A histidine sits on a loop at the edge of this site, at the position that carries a phosphoryl group in classical HPr proteins. The target was an HPr domain-containing protein from unclassified Gammaproteobacteria, and the starting design was a 90-residue minibinder. All structures and binding outcomes here were computed, and none was checked by experiment.

Target sequence: MIRRTLIVQNALGIHTRAAAKLVDTAKQFESDISLTYRKRTINCKSIMGVITLGAQKDDSFDLEITGNDKEDALQAIEQLINNKFGEEA

Starting binder sequence: SKDEEVDRIIIEFWRAYDALPAEIKRKARVDIRVGRTDDGDIVITFIIPLSDSISKESRDAVAALVDRYMERFKREGVVGRAELRETPLQ

Modelled complex:
Amino acid sequence: MIRRTLIVQNALGIHTRAAAKLVDTAKQFESDISLTYRKRTINCKSIMGVITLGAQKDDSFDLEITGNDKEDALQAIEQLINNKFGEEA
Amino acid sequence: SKDEEVDRIIIEFWRAYDALPAEIKRKARVDIRVGRTDDGDIVITFIIPLSDSISKESRDAVAALVDRYMERFKREGVVGRAELRETPLQ
């Protein structure tokens, strides 16, 4: 199991477009992936779940990954967040 | 499940939007809001900006894309709405 605290870096936060990219990325991996923000834990493979978080720029959230490809999943998700979900700001 | 189909359609919409020419997208940003009725039914709201800087060509292209995906949601029994705004919601 991997636990990592990540910080939202894109100006608009985890809105529907960013959520879709996150979920699309997470679905590529067999591992179970969950996000916890302000004591709410959701499945990172569900857009309906992810959008309920309402995380904004500079907010932190906790990622938890369990499974055989957990390191690869972490790398992909961390890279997506660090690239601001492909947004210019 | 219906949630999984909605997720798939949203992902496909953003892929189609991202495939639009950059000049179309530059000033015609769209957003999607997902909600539920009191009965638990999914409501999809497309938010289309009403900026004077958006060309008619860009507005028409985005509107056509939105209309196409509203029809896809309708086939899945999902309520689709379009809302015009001066700026997209964050």
């Amino acid at each position: 199991m991997i636990r990592r605290t990540l910080i939202v870096q894109n100006a608009l936060g985890i809105h529907t477009r960013a959520a879709a990219k996150l979920v699309d990325t997470a679905k590529q991996f067999e591992s179970d992936i969950s996000l916890t923000y302000r004591k709410r834990t959701i499945n990172c493979k569900s857009i309906m779940g992810v959008i309920t978080l309402g995380a904004q720029k500079d907010d932190s959230f906790d990622l938890e990954i369990t499974g055989n490809d957990k390191e690869d999943a972490l790398q992909a998700i961390e890279q997506l967040i660090n690239n601001k979900f492909g947004e210019e700001a | 499940s219906k949630d999984e189909e909605v997720d798939r359609i949203i992902i496909e919409f953003w892929r189609a939007y991202d495939a639009l020419p950059a000049e179309i997208k530059r000033k015609a940003r769209v957003d999607i809001r997902v909600g539920r009725t009191d009965d638990g039914d999914i409501v999809i709201t497309f938010i289309i900006p009403l900026s004077d800087s958006i060309s008619k060509e860009s507005r028409d292209a985005v509107a056509a894309l939105v209309d196409r995906y509203m029809e896809r949601f309708k086939r899945e029994g999902v309520v689709g709405r379009a809302e015009l705004r001066e700026t997209p919601l964050q």

Just past that histidine, His15, a target helix presented Thr16, Arg17, Ala20, Lys21 and Asp24, and a neighbouring helix added the hydrophobic Ile47, Met48 and Ile51. The binder laid its first helix across this surface, with its first strand alongside. Every substitution was made in the binder and compared with the working design, the best one up to that point.

## Trial 1: Gly80Ala

With Gly80Ala, predicted affinity stayed about where it was. Neither glycine nor alanine at this position in the binder's third strand made steady contact with the target. Elsewhere, binder Arg29 came close to the like-charged target Arg17, at no evident cost. The starting sequence remained the working design.

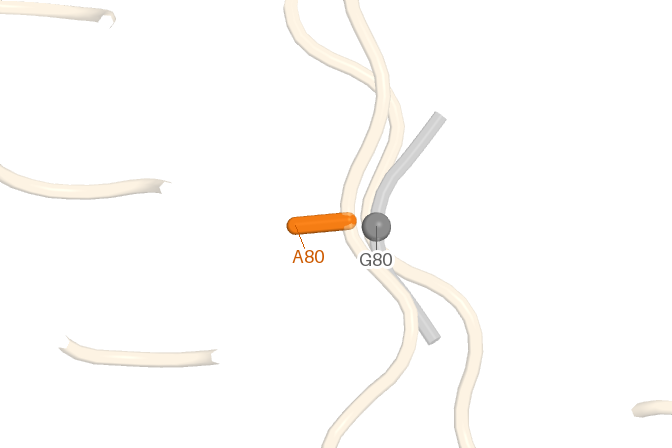
Gly80Ala, with no target residue near enough to draw; close-ups show the old side chain in gray, the new one in orange and target residues in blue. Throughout, dashed lines are the polar contacts of just the one model drawn; the text follows the consensus of the predictions, so the two can differ.

## Trial 2: Trp14Glu

Trp14Glu seemed to diminish predicted affinity and was dropped. The tryptophan, on the first helix, had rested against target Arg17 and Ala20. Glutamate still reached both, as well as Thr16, but formed no salt bridge with the arginine. Binder Asp7 also traded its hydrogen bond to the target's Ile47 backbone for one to Ser46. A small, charged side chain was probably a poor replacement for a broad ring over this patch.

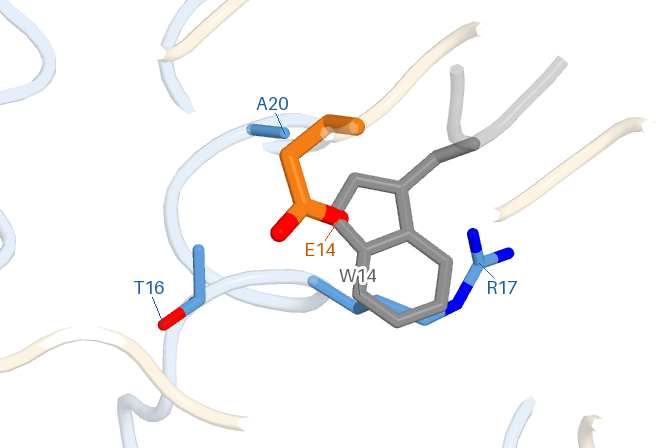
Trp14Glu beside target Thr16, Arg17 and Ala20.

## Trial 3: Arg15Leu

Arg15Leu likely made the binder looser than the working design, according to the prediction, and was set aside. Arginine, on the first helix, had formed a salt bridge with target Asp24. The variant could not be placed reliably, so its contacts were unknown. Leucine offers a carboxylate neither charge nor hydrogen bonds, and may have suited this polar spot badly.

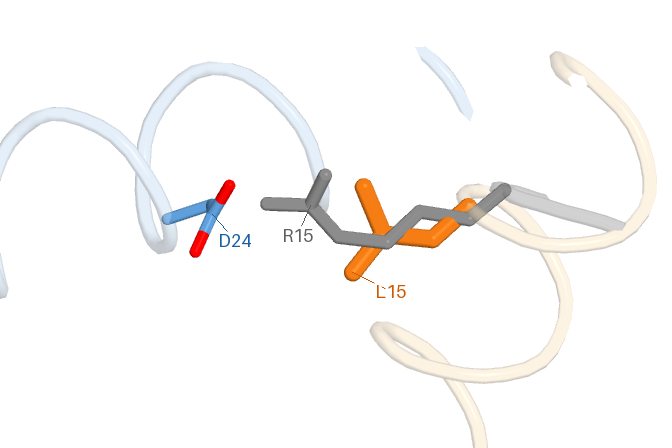
Arg15Leu beside target Asp24.

## Trial 4: Asp7Asn

Asp7Asn gave a much worse predicted binder and was discarded. The aspartate, early in the first helix, had lain against target Ile47 and hydrogen-bonded to its backbone. With asparagine, no dependable pose emerged. Ile47 lies at the start of a helix, where exposed backbone NH groups favour a negative partner, so a neutral amide of similar size was probably an inadequate substitute.

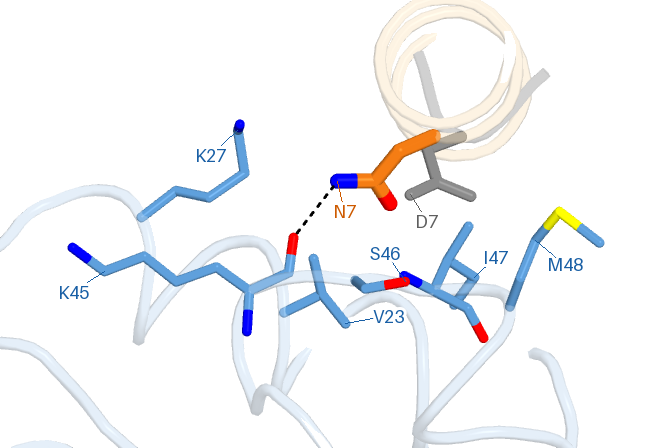
Asp7Asn near target Lys45, Ser46, Ile47 and Met48.

## Trial 5: Asp7Glu

The affinity of the Asp7Glu variant was estimated to be far below that of the working design, and Asp7 stayed. Again the binder's placement was uncertain. Glutamate kept the charge but added a methylene, which may have carried the carboxylate past the target's Ile47 backbone. Together with the asparagine result, this suggested that both charge and reach mattered.

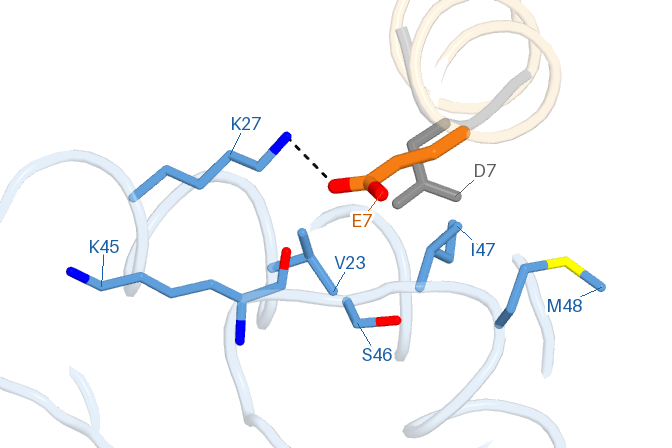
Asp7Glu near target Lys45, Ser46, Ile47 and Met48.

## Trial 6: Arg15Glu/Asp18Glu/Ile32Ala

For Arg15Glu/Asp18Glu/Ile32Ala, the prediction was essentially no change in affinity, and the set was not adopted. Glu15 gave up the salt bridge to target Asp24, while Glu18 preserved the one to Arg17. In the first strand, Ala32 kept the backbone hydrogen bond to target Thr16. Binder Trp14 gained packing and a hydrogen bond with Thr16, and binder Arg36 reached target Met48, perhaps offsetting any loss. The Asp24 bridge was evidently dispensable in this combination, so its loss alone might not explain the earlier leucine result.

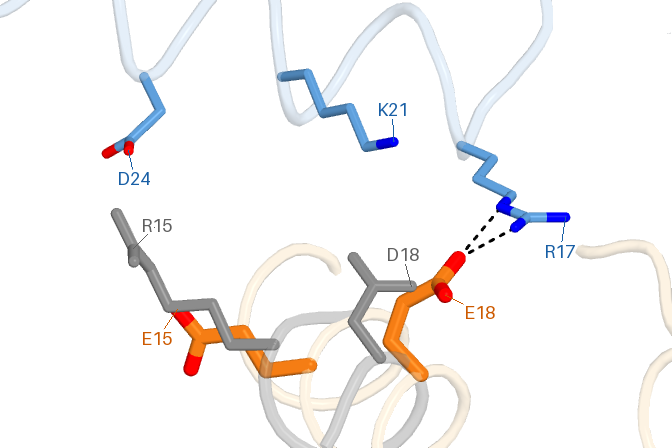
Arg15Glu and Asp18Glu with target Arg17, Lys21 and Asp24.

## Trial 7: Ile11Leu

With Ile11Leu, computed affinity held roughly steady, and isoleucine was retained. On the first helix, it had touched target Asp24 and Ile47; leucine kept Ile47 but otherwise leaned on Ala20 and Lys27. New hydrogen bonds joined binder Asp7 to target Ser46 and binder Asp31 to target Thr16, without a net benefit. The position appeared to accept either hydrophobic shape.

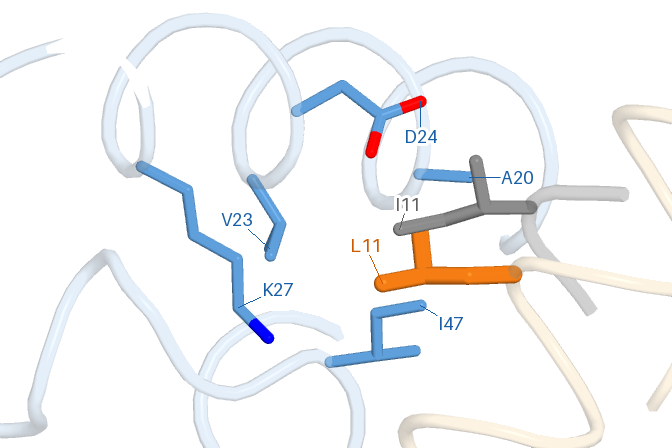
Ile11Leu among target Ala20, Val23, Asp24, Lys27 and Ile47.

## Trial 8: Trp14Phe

Trp14Phe seemed to enhance predicted affinity, and the variant became the working design. Phenylalanine kept the tryptophan's contacts with target Arg17 and Ala20 and added Thr16. Glutamate had touched the same residues, so the nature of the side chain presumably made the difference. A compact ring may have settled better against the threonine and alanine methyl groups and the arginine's aliphatic stem.

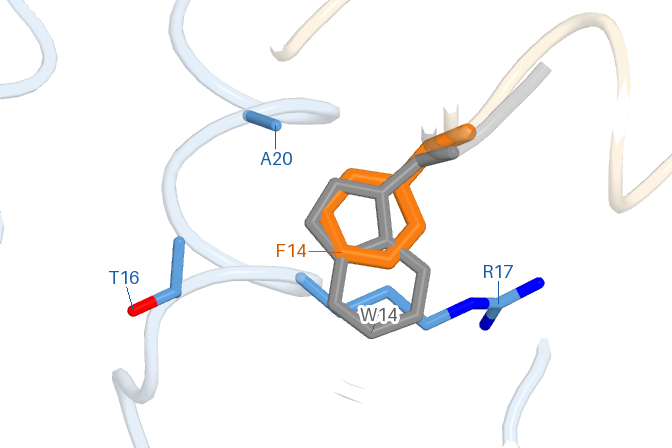
Trp14Phe against target Thr16, Arg17 and Ala20.

## Trial 9: Ile10Val/Arg15Leu/Asp18Asn

Ile10Val/Arg15Leu/Asp18Asn was predicted to make the binder much looser and was not kept. On the first helix, Ile10 had packed against target Ile47, while Arg15 and Asp18 had paired with target Asp24 and Arg17. The variant had no trustworthy pose. It shortened a hydrophobic side chain and removed both charges at once, so the blame could not be apportioned, although Arg15Leu had already been unfavourable alone.

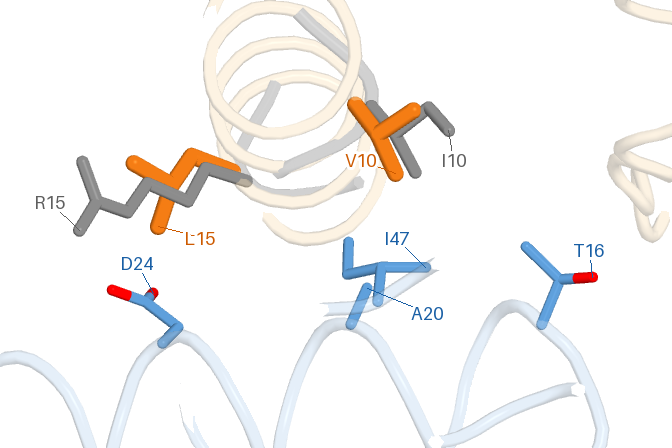
Ile10Val and Arg15Leu, laid onto the earlier design's pose, with target Thr16, Ala20, Asp24 and Ile47.

## Trial 10: Val34Ile

Val34Ile gave a better predicted binder and joined Phe14 in the working design. Valine, in the first strand, had contacted target Met48 and Ile51; isoleucine held both and extended to Thr16. Its extra carbon probably filled space between the two target helices while preserving the beta-branching that suits a strand. A salt bridge also appeared between Arg26, on the binder's second helix, and target Glu88.

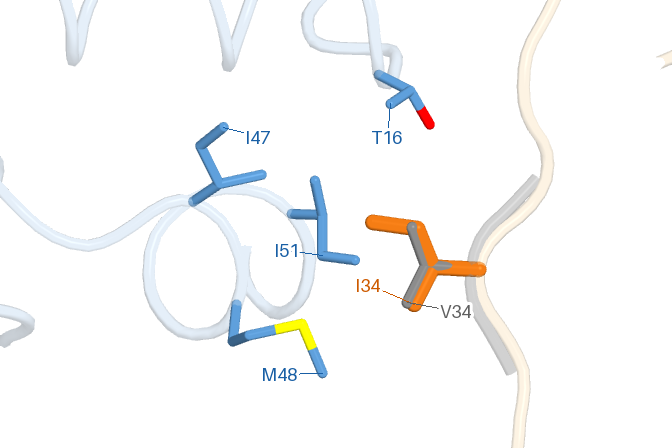
Val34Ile among target Thr16, Ile47, Met48 and Ile51.

## Trial 11: Ile32Ala

The Ile32Ala variant's estimated affinity fell far short of the working design's, and it was rejected. Ile32 by now packed against target Thr16 besides bonding to it through the backbone. Alanine did both too, so the local contacts did not explain the drop. Farther away, binder Asp18 lost a salt bridge to target Lys21, and binder Arg26 lost its bridge to Glu88. Isoleucine's bulk may have steadied the pose. Alanine had been tolerated in trial 6, but alongside other substitutions and with Trp14 and Val34 still present.

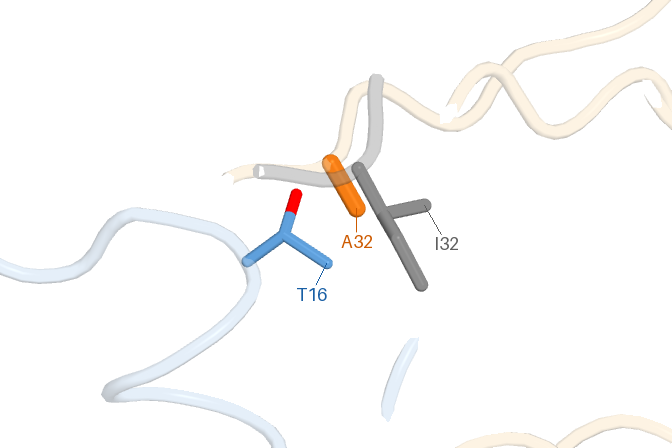
Ile32Ala beside target Thr16.

## Trial 12: Ile10Val

The predicted outcome of Ile10Val alone was a loss of affinity, so Ile10 stayed. Valine still touched target Ile47, but with one carbon fewer it probably covered that side chain less fully. The salt bridge from binder Arg26 to target Glu88 also disappeared.

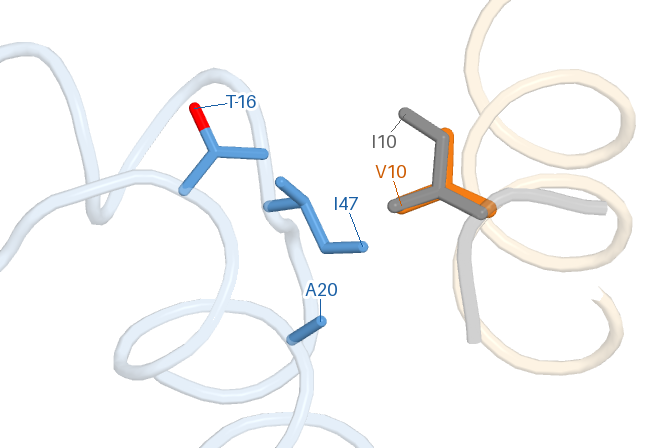
Ile10Val near target Thr16, Ala20 and Ile47.

## Trial 13: Ile32Gln

With Ile32Gln, modelled affinity fell sharply, and the substitution was abandoned. No convincing pose remained to show what became of the contacts with target Thr16. Glutamine could in principle make the same backbone hydrogen bond, which pointed to the side chain. Like alanine, it lacks the branched hydrophobic bulk that seemed to support this strand in the working design.

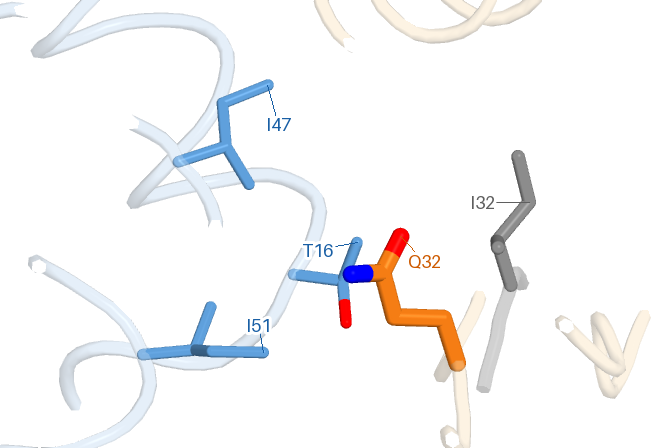
Ile32Gln, laid onto the earlier design's pose, with target Thr16, Ile47 and Ile51.

## Trial 14: Phe14Glu

Phe14Glu appeared to diminish predicted affinity greatly and was not taken forward. The ring had covered target Thr16, Arg17 and Ala20, whereas the glutamate variant could not be positioned with confidence. Glutamate had now fared badly against both tryptophan and phenylalanine, suggesting that this patch preferred aromatic cover despite the nearby positive charge.

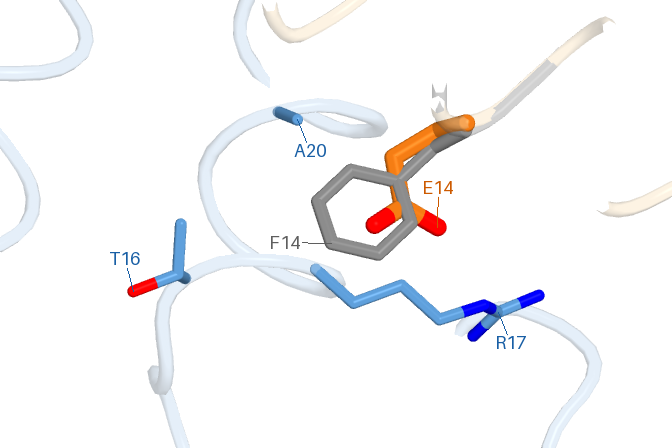
Phe14Glu, laid onto the earlier design's pose, with target Thr16, Arg17 and Ala20.

## Trial 15: Ile32Gln/Asp38Arg/Ala64Gly

Ile32Gln/Asp38Arg/Ala64Gly likely made a far looser binder, going by the computation, and was discarded. Its pose was unresolved. Of the original residues, only Ile32 had steadily engaged the target, at Thr16; Asp38 lay in a loop and Ala64 in the third helix. Ile32Gln alone had produced a large drop, so it could account for this one, and its companions brought no rescue.

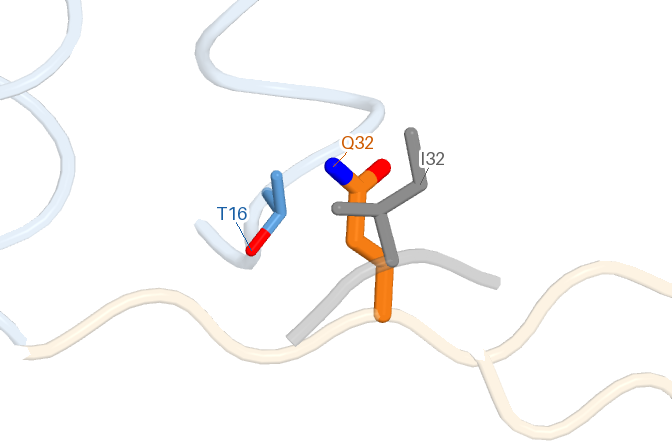
Ile32Gln beside target Thr16.

## Trial 16: Ala16Glu

Ala16Glu brought no appreciable change in predicted binding and was not adopted. Although the binder's position 16 lies on the first helix, neither side chain had a lasting contact with the target. The added charge presumably pointed away from the interface.

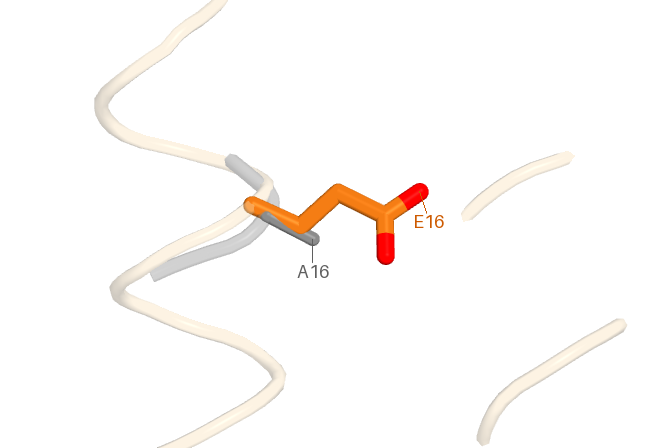
Ala16Glu, with no target residue close enough to be drawn.

## Trial 17: Asp3Glu/Phe14Tyr/Arg15Lys

The affinity of Asp3Glu/Phe14Tyr/Arg15Lys was estimated to exceed that of the working design, and all three substitutions were carried forward. Asp3, at the start of the first helix, had touched target Met48 in the starting design but no longer did so steadily; the longer glutamate restored that contact. Tyr14 covered target Thr16, Arg17 and Ala20 as phenylalanine had, and Lys15 maintained the salt bridge with Asp24. The extra reach at position 3 was a plausible contributor, but none of the three was tested alone.

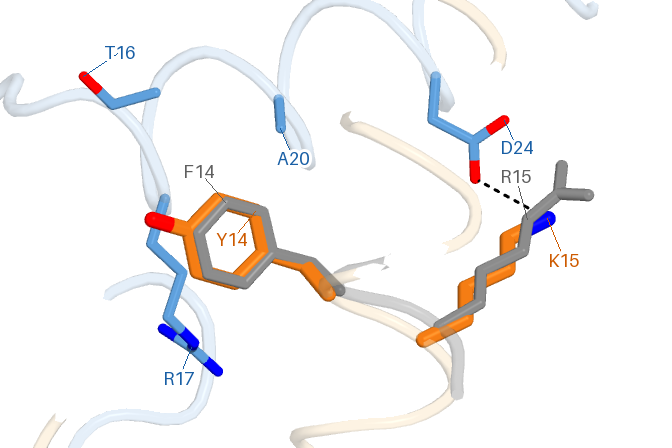
Phe14Tyr and Arg15Lys with target Thr16, Arg17, Ala20 and Asp24.

## Trial 18: Ala64Gly

For Ala64Gly, the computation indicated about the same affinity, and alanine was retained. Neither residue engaged the target from this position in the third helix. Glycine tends to destabilise helices, but no penalty showed here, which fitted Ile32Gln being the likelier source of the loss in trial 15.

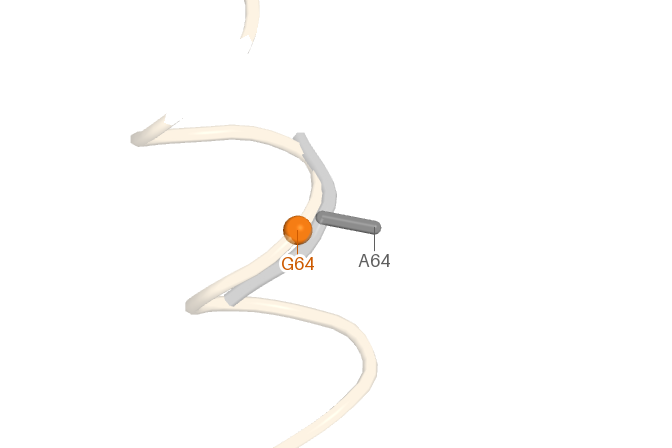
Ala64Gly, with no target residue within drawing distance.

## Trial 19: Ile10Val/Tyr14Phe/Leu50Val

With Ile10Val/Tyr14Phe/Leu50Val, predicted affinity fell, and the working design stood. Val10 still met target Ile47, Phe14 still covered Thr16, Arg17 and Ala20, and loop position 50 stayed clear of the target. However, binder Asp18 lost its salt bridge to target Lys21, and binder Ile34 lost contact with target Ile51. Since Ile10Val had been unfavourable alone, the result did not establish that tyrosine was better than phenylalanine.

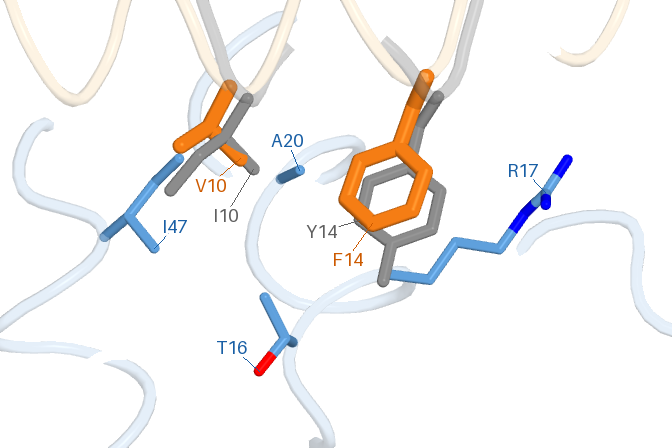
Ile10Val and Tyr14Phe with target Thr16, Arg17, Ala20 and Ile47.

## What the target wants from a binder

The best design came from trial 17 and differed from the start by Asp3Glu/Trp14Tyr/Arg15Lys/Val34Ile. It was predicted to bind far better than the starting design, with a confidently modelled interface.

Final binder sequence: SKEEEVDRIIIEFYKAYDALPAEIKRKARVDIRIGRTDDGDIVITFIIPLSDSISKESRDAVAALVDRYMERFKREGVVGRAELRETPLQ

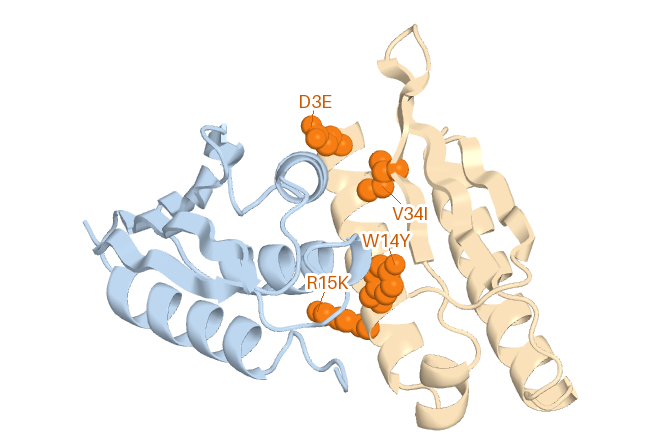
The final complex, with the target in pale blue, the binder in pale orange and the side chains that differ from the start as orange spheres.

The predictions favoured close hydrophobic packing around target Ile47, Met48 and Ile51: isoleucine over valine at binder positions 10 and 34, and either isoleucine or leucine at 11. Beside the target's Ile47 backbone, they favoured aspartate at position 7. Over target Thr16, Arg17 and Ala20, they preferred phenylalanine or tyrosine at position 14, with binder Ile32 supporting the strand that hydrogen-bonds to Thr16.

Around this core, the best design paired Lys15 with target Asp24, Asp18 with target Arg17 and Lys21, and Arg26 with target Glu88, while Glu3 rested on target Met48. The charges at 15 and 18 showed some latitude when changed in combination, and single substitutions at the noncontacting binder positions 16, 64 and 80 made little difference. The predictions argued against asparagine or glutamate at 7, valine at 10, glutamate at 14, leucine at 15 and glutamine at 32, and against alanine at 32 once Phe14 and Ile34 were in place.